User: The target is a plasmid stabilization system protein from an unclassified Pelotomaculum: MGQKKYEVIISDAALNMLDSHIDFLARVNVNAARRTMDEILDNIESLQFNPERFPSYENRFLTDSHYRKMLSAKRYFIIYEISGNNVFVDYIVDCRQDYDWLIIS

The starting nanobody, numbered sequentially along its chain, is: QVQLVESGGGSVQAGGSLRLSCAASGQTDDIKGFGWFRQAPGKEREGVAALGLSTRSTYYADSVKGRFTVSLDNAKNTVYLQMNSLKPEDTALYYCAALERKFVGGSLVIKYNYWGQGTQVTVSA

Predicted structure:
């Protein structure tokens, strides 16, 4: 089995979540915010290869979800789905929040 | 425009080593990463290794993990693939590719947009 290459698309909604997380960090430490943004984007880019390597995301409110989750920068879950040759990043959430509820709202 | 030129391919016996080079030139400021891909005859092109430029994070296909190493020489705009413990199944045309991040509407699309011509690696039993 060859390693299929995927195109990765970060939705407008996920980008807004990323911006909010980075803006919050930047108020405390601009350099940490920059490093965090770089790490998250590099990790998301890695989903072009073998995106099935991360576990399914089980949301207690969503029973027919095709999402997967990847931990990035020690604090954020990248919530994505695989469809055809595409990886869609739909949410970027803080792993310490109740993101199951946040995602359905 | 970005131009990518691979070199360093050749023939080697199983267990041997080769080092591939990929020199990038042109408008490289917007490049966010590099990838190595390979295509054996009658097979689809597959990803082998990748390097993100921001954090130097790396990815390797399971079939090459522990044997191949991707690295970057910033001064030369050159990415390398060190291939050790080569096996006959590593025989393929190896391509270098460069990654861009491109807005399409409100979404961000991450794509290998530039490709080299390839360099042949042949591993004999």
């Amino acid at each position: 089995m060859g390693q299929k290459k995927y195109e990765v698309i970060i939705s407008d909604a996920a980008l807004n979540m990323l911006d909010s997380h980075i803006d919050f960090l930047a108020r405390v430490n601009v350099n940490a915010a920059r490093r965090t943004m770089d790490e998250i984007l590099d990790n998301i880019e890695s989903l072009q290869f073998n995106p099935e390597r991360f576990p399914s995301y089980e949301n207690r409110f969503l029973t027919d979800s095709h999402y997967r989750k990847m931990l990035s920068a020690k604090r954020y879950f990248i919530i994505y789905e695989i469809s055809g040759n595409n990886v869609f990043v739909d949410y970027i959430v803080d792993c310490r929040q109740d993101y199951d509820w946040l995602i359905i709202s | 425009q970005v131009q990518l030129v691979e070199s360093g391919g050749g023939s080697v016996q199983a267990g041997g080593s080769l080092r591939l080079s990929c020199a990038a030139s042109g408008q490289t400021d917007d490049i966010k990463g590099f990838g190595w891909f390979r295509q054996a005859p009658g097979k689809e092109r597959e990803g082998v290794a990748a390097l993100g430029l921001s954090t130097r994070s790396t990815y390797y296909a399971d079939s090459v993990k522990g044997r191949f190493t991707v690295s970057l020489d910033n001064a030369k705009n050159t990415v390398y693939l060190q291939m050790n413990s080569l096996k006959p199944e590593d025989t393929a045309l190896y391509y270098c590719a460069a990654l861009e991040r491109k807005f399409v509407g409100g979404s961000l699309v991450i794509k290998y947009n530039y490709w080299g011509q390839g360099t042949q690696v042949t591993v004999s039993a």

Advisor: Every structure and change in binding here comes from prediction, not measurement.

User: How does S54Y change affinity for the target?

Advisor: It probably lowers it sharply. The binder's Ser54, in CDR2, rests against target Asp38, and with tyrosine there no reliable complex emerges. The spot may be too tight for an aromatic ring.

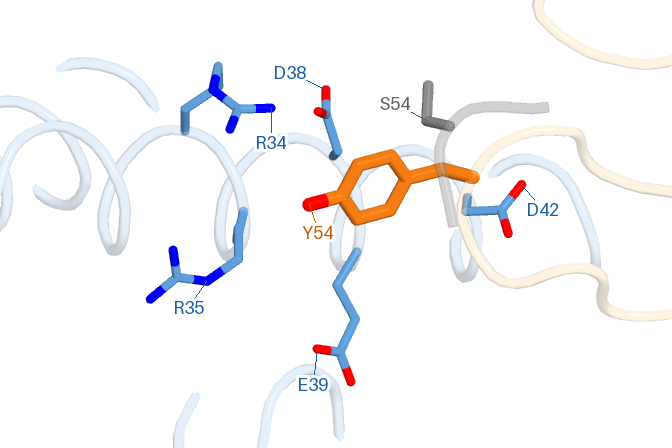
S54Y near target Asp38 and Asp42, with the old side chain gray, the new one orange and target residues blue. Throughout, dashed lines are the polar contacts of just the one model drawn; some don't hold up in repeat predictions, and the text doesn't count them.

User: Does the G52D/G106W variant hold on more tightly?

Advisor: Seemingly not; its predicted grip loosens greatly, leaving no dependable pose. Gly52 in CDR2 grazes target Asp42, and Gly106 in CDR3 grazes target Asp12 and Leu15. Aspartate could repel the neighbouring acid, or tryptophan could crowd the loop.

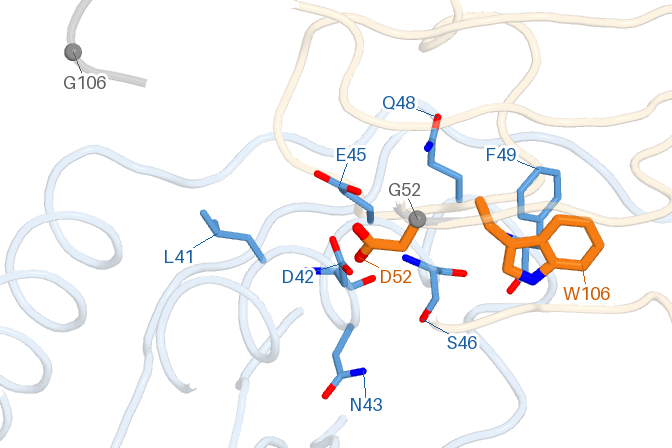
G52D/G106W laid onto the earlier pose, with target Asp42 and Glu45.

User: Could you help me understand how S54T/F103L/L108G/Y112V affects recognition?

Advisor: Predicted recognition suffers badly, and the binder's placement becomes uncertain. In CDR3, Leu108 pairs its backbone with target Ile10 and lies against Ile10 and Leu15, while Tyr112 meets target Lys5, Gln48 and Phe49. Shrinking both plausibly strips away hydrophobic contact, though the other substitutions may contribute.

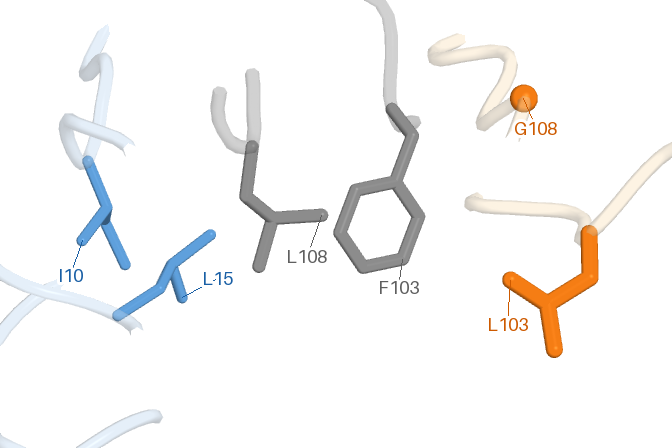
L108G and F103L laid onto the earlier pose, with target Ile10 and Leu15.

User: Does T55Y/I110A/K111P/Y112M favour binding or disfavour it?

Advisor: It strongly disfavours it in the model, which finds no convincing arrangement. Thr55 normally hydrogen-bonds to target Asp42, and Ile110 pairs its backbone with target Val8. Proline right after Ile110 could distort that pairing, but the Tyr112 ring also goes, so the cause stays open.

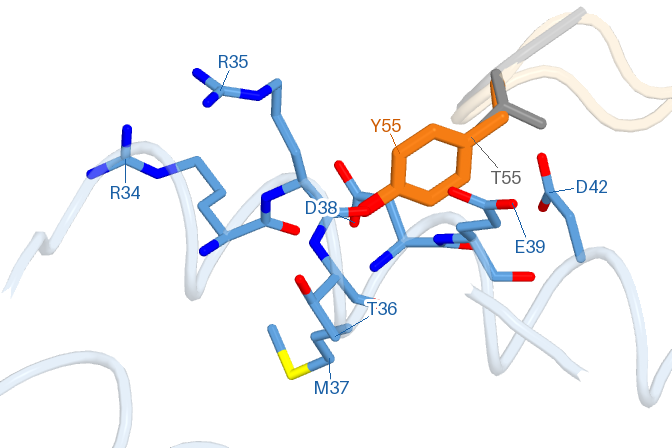
T55Y laid onto the earlier pose, near target Asp38, Glu39 and Asp42.

User: Does A50L/S54G/L99I/F103L do anything to binding at all?

Advisor: Not really, it is predicted to be neutral. Leu50 reaches beyond target Phe49 to Glu45 and Ser46, and Gly54 trades contact with target Asp38 for a backbone hydrogen bond to Asp42. However, Ile99 eases away from target Glu45, and Tyr112 loses target Phe49. Gains and losses may cancel, so the starting design stays.

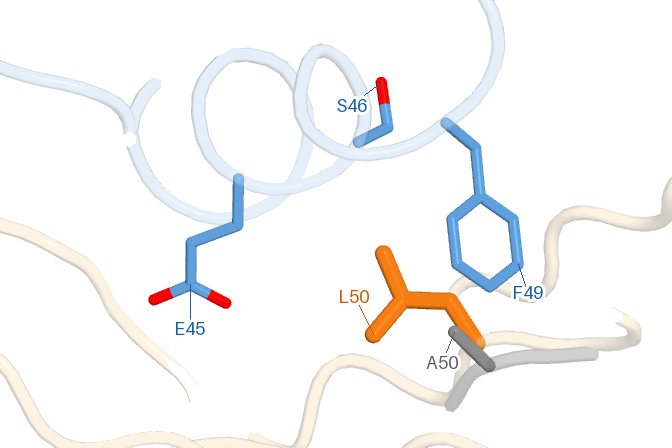
A50L beside target Glu45, Ser46 and Phe49.

User: How does S107T/Y112F change affinity?

Advisor: It probably lowers it greatly, with no trustworthy pose remaining. Ser107 only skims the target around Ile9 to Asp12, where a branched threonine might fit poorly. Phenylalanine keeps the ring that meets target Gln48 and Phe49 but lacks the hydroxyl. The contacts don't explain so large a drop.

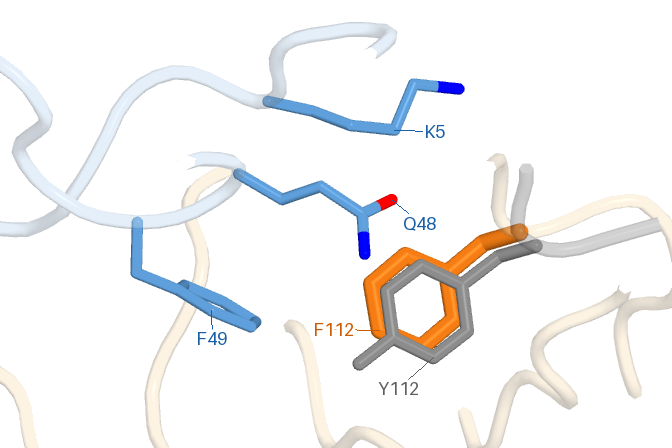
Y112F beside target Lys5, Gln48 and Phe49.

User: Does the K32R/G52K/G106H/Y112S variant grip more tightly?

Advisor: Seemingly not; predicted binding is far weaker and the complex is ill-defined. Lys32 in CDR1 only brushes target Glu45. The other substitutions fill both glycine positions and remove the ring beside target Phe49, which may outweigh any attraction between Lys52 and target Asp42.

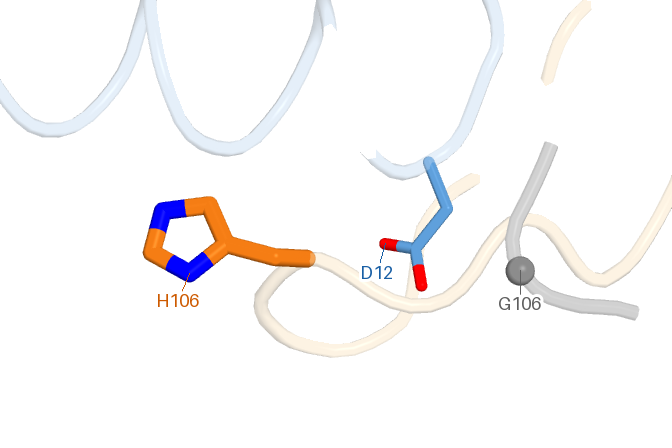
G106H laid onto the earlier pose, near target Asp12.

User: I wonder how I31V/S54A/R56G/L99G affects recognition.

Advisor: Recognition is expected to suffer heavily, with no clear docking. Ile31 has no lasting target contact and Arg56 only grazes target Asp42, whereas Ser54 and Leu99 touch target Asp38 and Glu45. Replacing Leu99 with glycine might slacken the base of CDR3, though nothing isolates it.

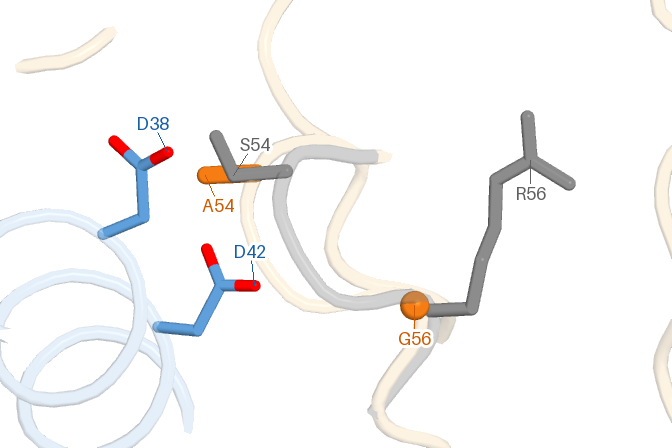
S54A and R56G laid onto the earlier pose, with target Asp38 and Asp42.

User: Does S54D/R56H/S107Y/L108M favour binding or disfavour it?

Advisor: Neither, the prediction suggests. Met108 keeps leucine's backbone pairing and its contact with target Ile10 and Leu15, and Tyr107 settles against target Ile9 and Ser11. Asp54, however, puts negative charge near target Asp38 and Asp42, perhaps offsetting that gain. The starting design remains the best so far.

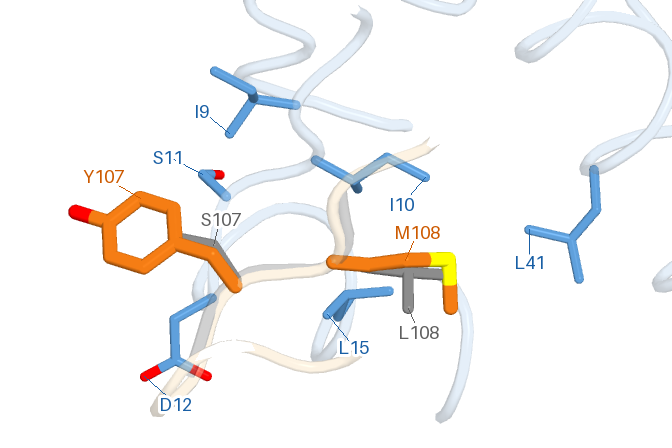
L108M and S107Y near target Ile9, Ile10, Ser11 and Leu15.

User: Does R101Y do anything to binding?

Advisor: Yes, it strengthens predicted binding. Arg101 in CDR3 touches target Leu41 and forms salt bridges with Asp42 and Glu45. Tyrosine instead lies against Glu45 and hydrogen-bonds to it, while the binder's Lys111 gains a salt bridge to target Glu7. A rigid ring with a polar tip may suit this helix better than a flexible charge. This becomes the best design so far.

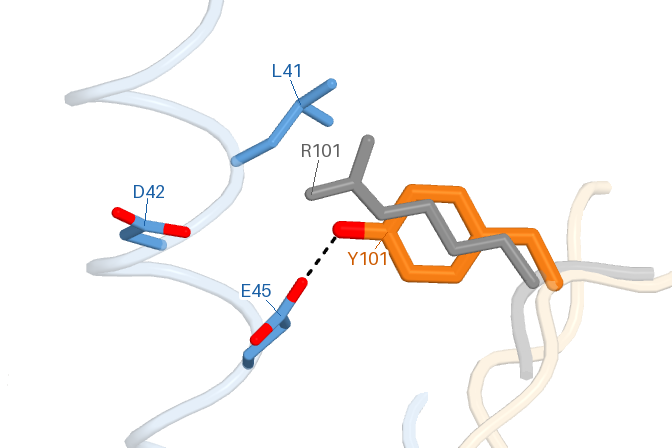
R101Y beside target Leu41, Asp42 and Glu45.

User: How does Y101W/Y112W change affinity?

Advisor: It probably lowers it steeply, and no credible pose survives. Tryptophan removes the Tyr101 hydroxyl that can bond to target Glu45, and adds bulk where Tyr112 meets target Gln48 and Phe49. Aromatic character alone appears insufficient in at least one of these places.

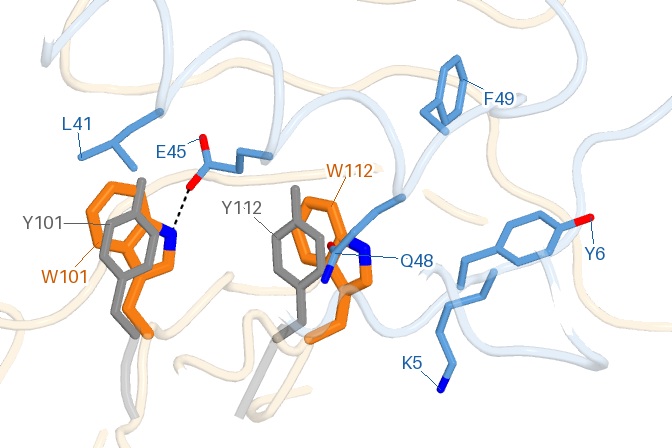
Y112W and Y101W with target Glu45, Gln48 and Phe49.

User: Does the S57M/L99M/Y101F/Y112S variant hold on more tightly?

Advisor: Seemingly not; its modelled grip is much looser and its position unresolved. Phe101 cannot make tyrosine's hydrogen bond to target Glu45, Ser112 lacks the ring that meets target Phe49, and Met57 brings a greasy chain near target Asp42. Any of these could be responsible.

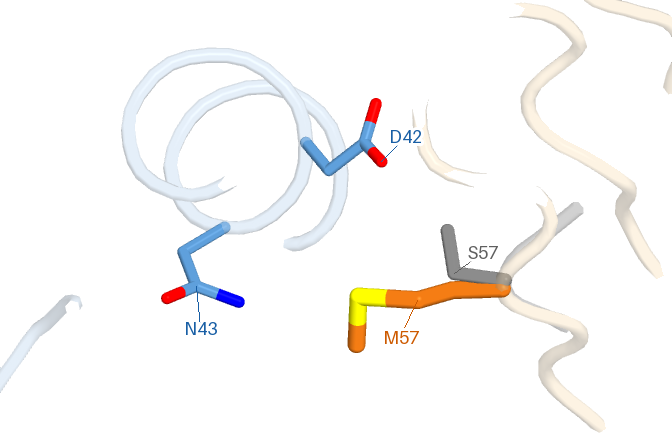
S57M laid onto the earlier pose, near target Asp42 and Asn43.

User: Help me understand what L99I/K111S does to recognition.

Advisor: Predicted recognition improves. Ile99 touches target Glu45 as leucine does, and Ser111 stays against target Glu7 without lysine's salt bridge. Thr55 regains a backbone hydrogen bond to target Asp42 that was lost with R101Y, although some CDR3 packing disappears. These shifts don't clearly explain the gain, but both substitutions carry forward.

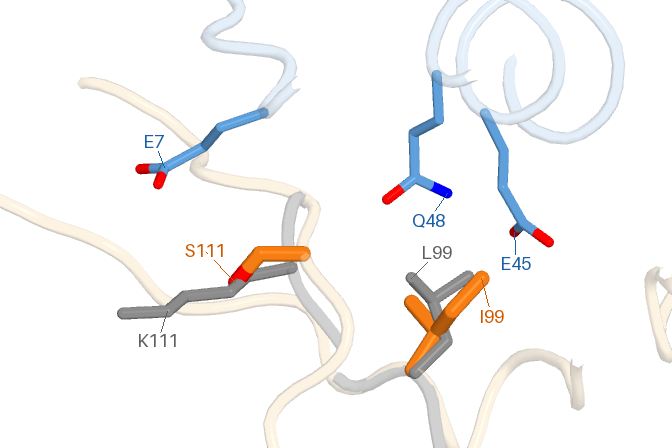
K111S and L99I with target Glu7, Glu45 and Gln48.

User: Does K102R favour binding or disfavour it?

Advisor: Neither, going by the model. Lysine and arginine both lack steady target contact at this CDR3 position, and the charge is preserved. Tyr59 loses a hydrogen bond to target Asn50 at little apparent cost, and the best design so far is unchanged.

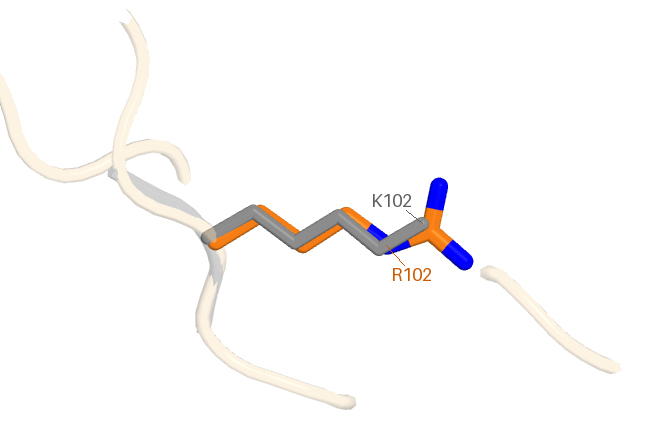
K102R, with no target residue close enough to be drawn.

User: Does I99L/K102R do anything to binding?

Advisor: Not really, it is computed to be neutral and is not kept. Leu99 still touches target Glu45, and some CDR3 packing returns as the Thr55 backbone bond goes. Since K102R alone is also neutral, leucine and isoleucine look interchangeable here, suggesting that K111S supplies the earlier gain.

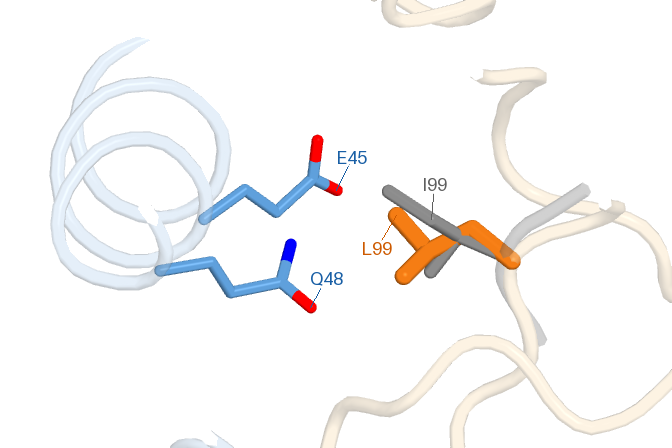
I99L near target Glu45 and Gln48.

User: How does G33S/R56G/I99L/K102R change affinity?

Advisor: It probably raises it. Ser33 in CDR1 only skims target Glu45, Gly56 gives up arginine's faint contact with target Asp42, and Leu99 and Arg102 touch the target only lightly. Yet Ser57 now hydrogen-bonds to target Asp42, and Ala50 and Tyr101 press against target Phe49 and Glu45 respectively. With I99L/K102R neutral by itself, G33S, R56G or both likely help, perhaps by reshaping the loops. All four carry forward.

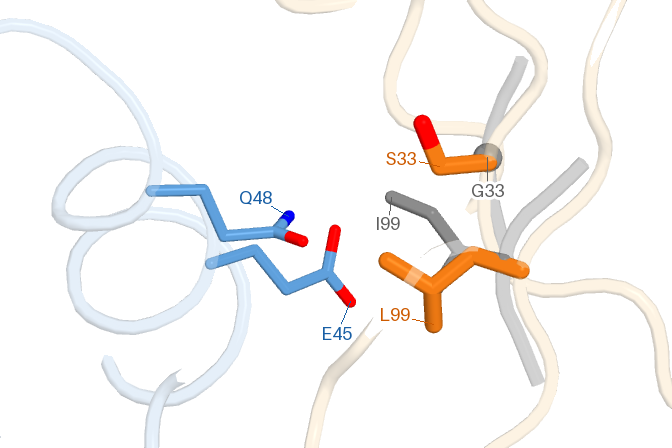
I99L and G33S near target Glu45 and Gln48.

User: Does the R102E/F103W/I110Y/S111R variant grip more tightly?

Advisor: Seemingly not; its predicted hold largely collapses, without a settled pose. Ile110 nestles among target Val8, Ile10, Glu45 and Gln48, where tyrosine may be too large. Glu102 could also repel target Glu7, so the blame cannot be assigned.

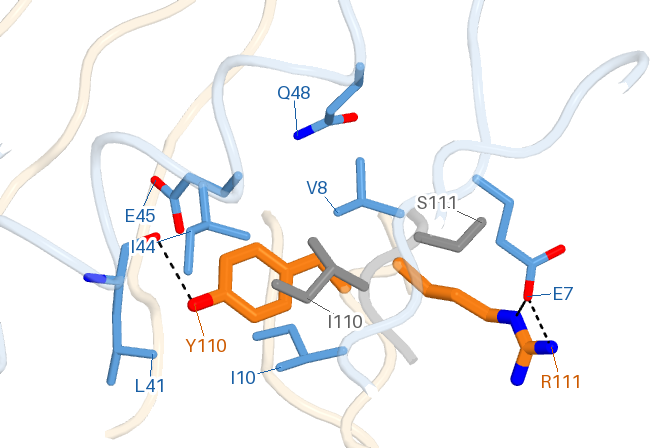
I110Y and S111R with target Glu7, Val8, Ile10 and Glu45.

User: What is the effect of G52E/S57L/Y59A/S111A on recognition?

Advisor: It suffers severely in the prediction, which yields no reliable complex. Leu57 cannot make serine's hydrogen bond to target Asp42, and Glu52 adds like charge nearby. Ala59 also gives up the tyrosine that bonds to target Gln3 and rests on Phe49. These losses may compound.

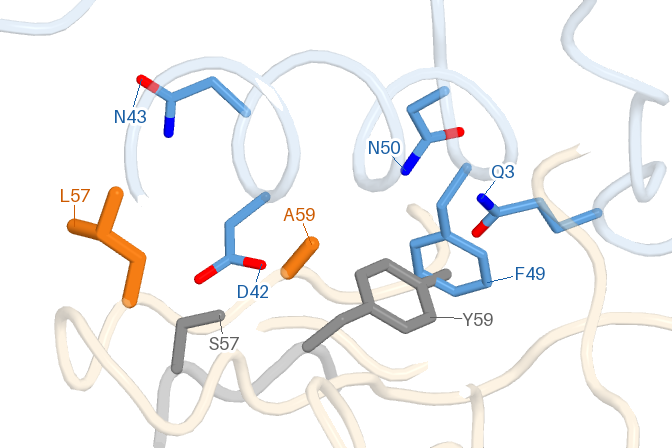
Y59A and S57L with target Gln3, Asp42 and Phe49.

User: Does K32Y/Y59V/S107E/I110Y favour binding or disfavour it?

Advisor: It is predicted to disfavour it strongly, leaving the pose in doubt. Valine cannot reproduce the Tyr59 hydrogen bond to target Gln3, Tyr110 may crowd target Val8 and Ile10, and Glu107 sits near target Asp12. Their separate effects are unknown.

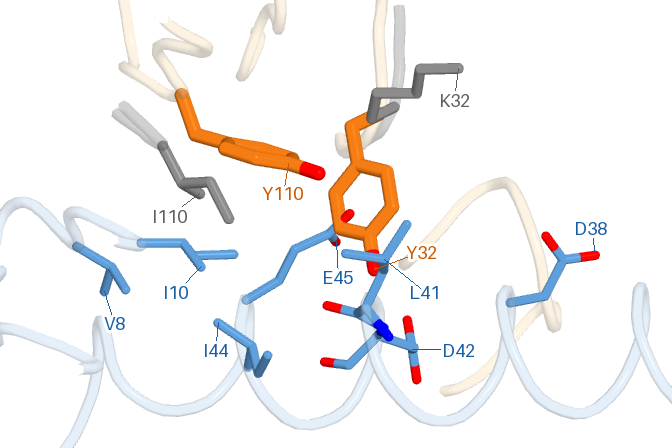
I110Y and K32Y laid onto the earlier pose, with target Val8, Ile10 and Glu45.

User: Which design comes out best overall?

Advisor: The one carrying G33S/R56G/R101Y/K102R/K111S, predicted to bind far better than the start, with a confidently modelled interface: QVQLVESGGGSVQAGGSLRLSCAASGQTDDIKSFGWFRQAPGKEREGVAALGLSTGSTYYADSVKGRFTVSLDNAKNTVYLQMNSLKPEDTALYYCAALEYRFVGGSLVISYNYWGQGTQVTVSA

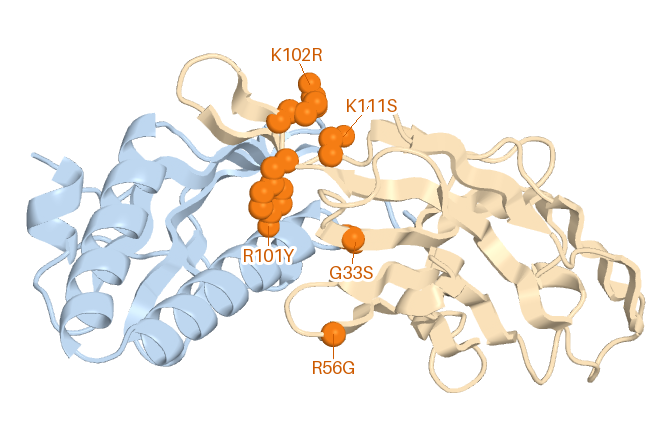
The final complex, target pale blue and binder pale orange, with side chains that differ from the start as orange spheres.

User: What does this target want from a binder?

Advisor: The predictions favour a CDR3 that pairs its backbone with the target strand at Val8 and Ile10, using aliphatic side chains: leucine or perhaps methionine at binder position 108, and isoleucine at 110. Serine suffices at 111, without a salt bridge.

Along the target's acidic helix, they favour neutral hydrogen-bonding groups, with Tyr101 facing target Glu45, and Thr55 and Ser57 facing target Asp42. Target Phe49 is covered by the binder's Phe37, Ala50, Tyr59 and Tyr112, while Tyr59 and the Gly47 backbone hold target Gln3.

The predictions argue against a bulky ring at binder position 54. They also discourage charged residues at 52, large ones at 106, and replacing Tyr59, Ile110 or Tyr112, although those changes appear only in combinations, so their individual costs remain uncertain.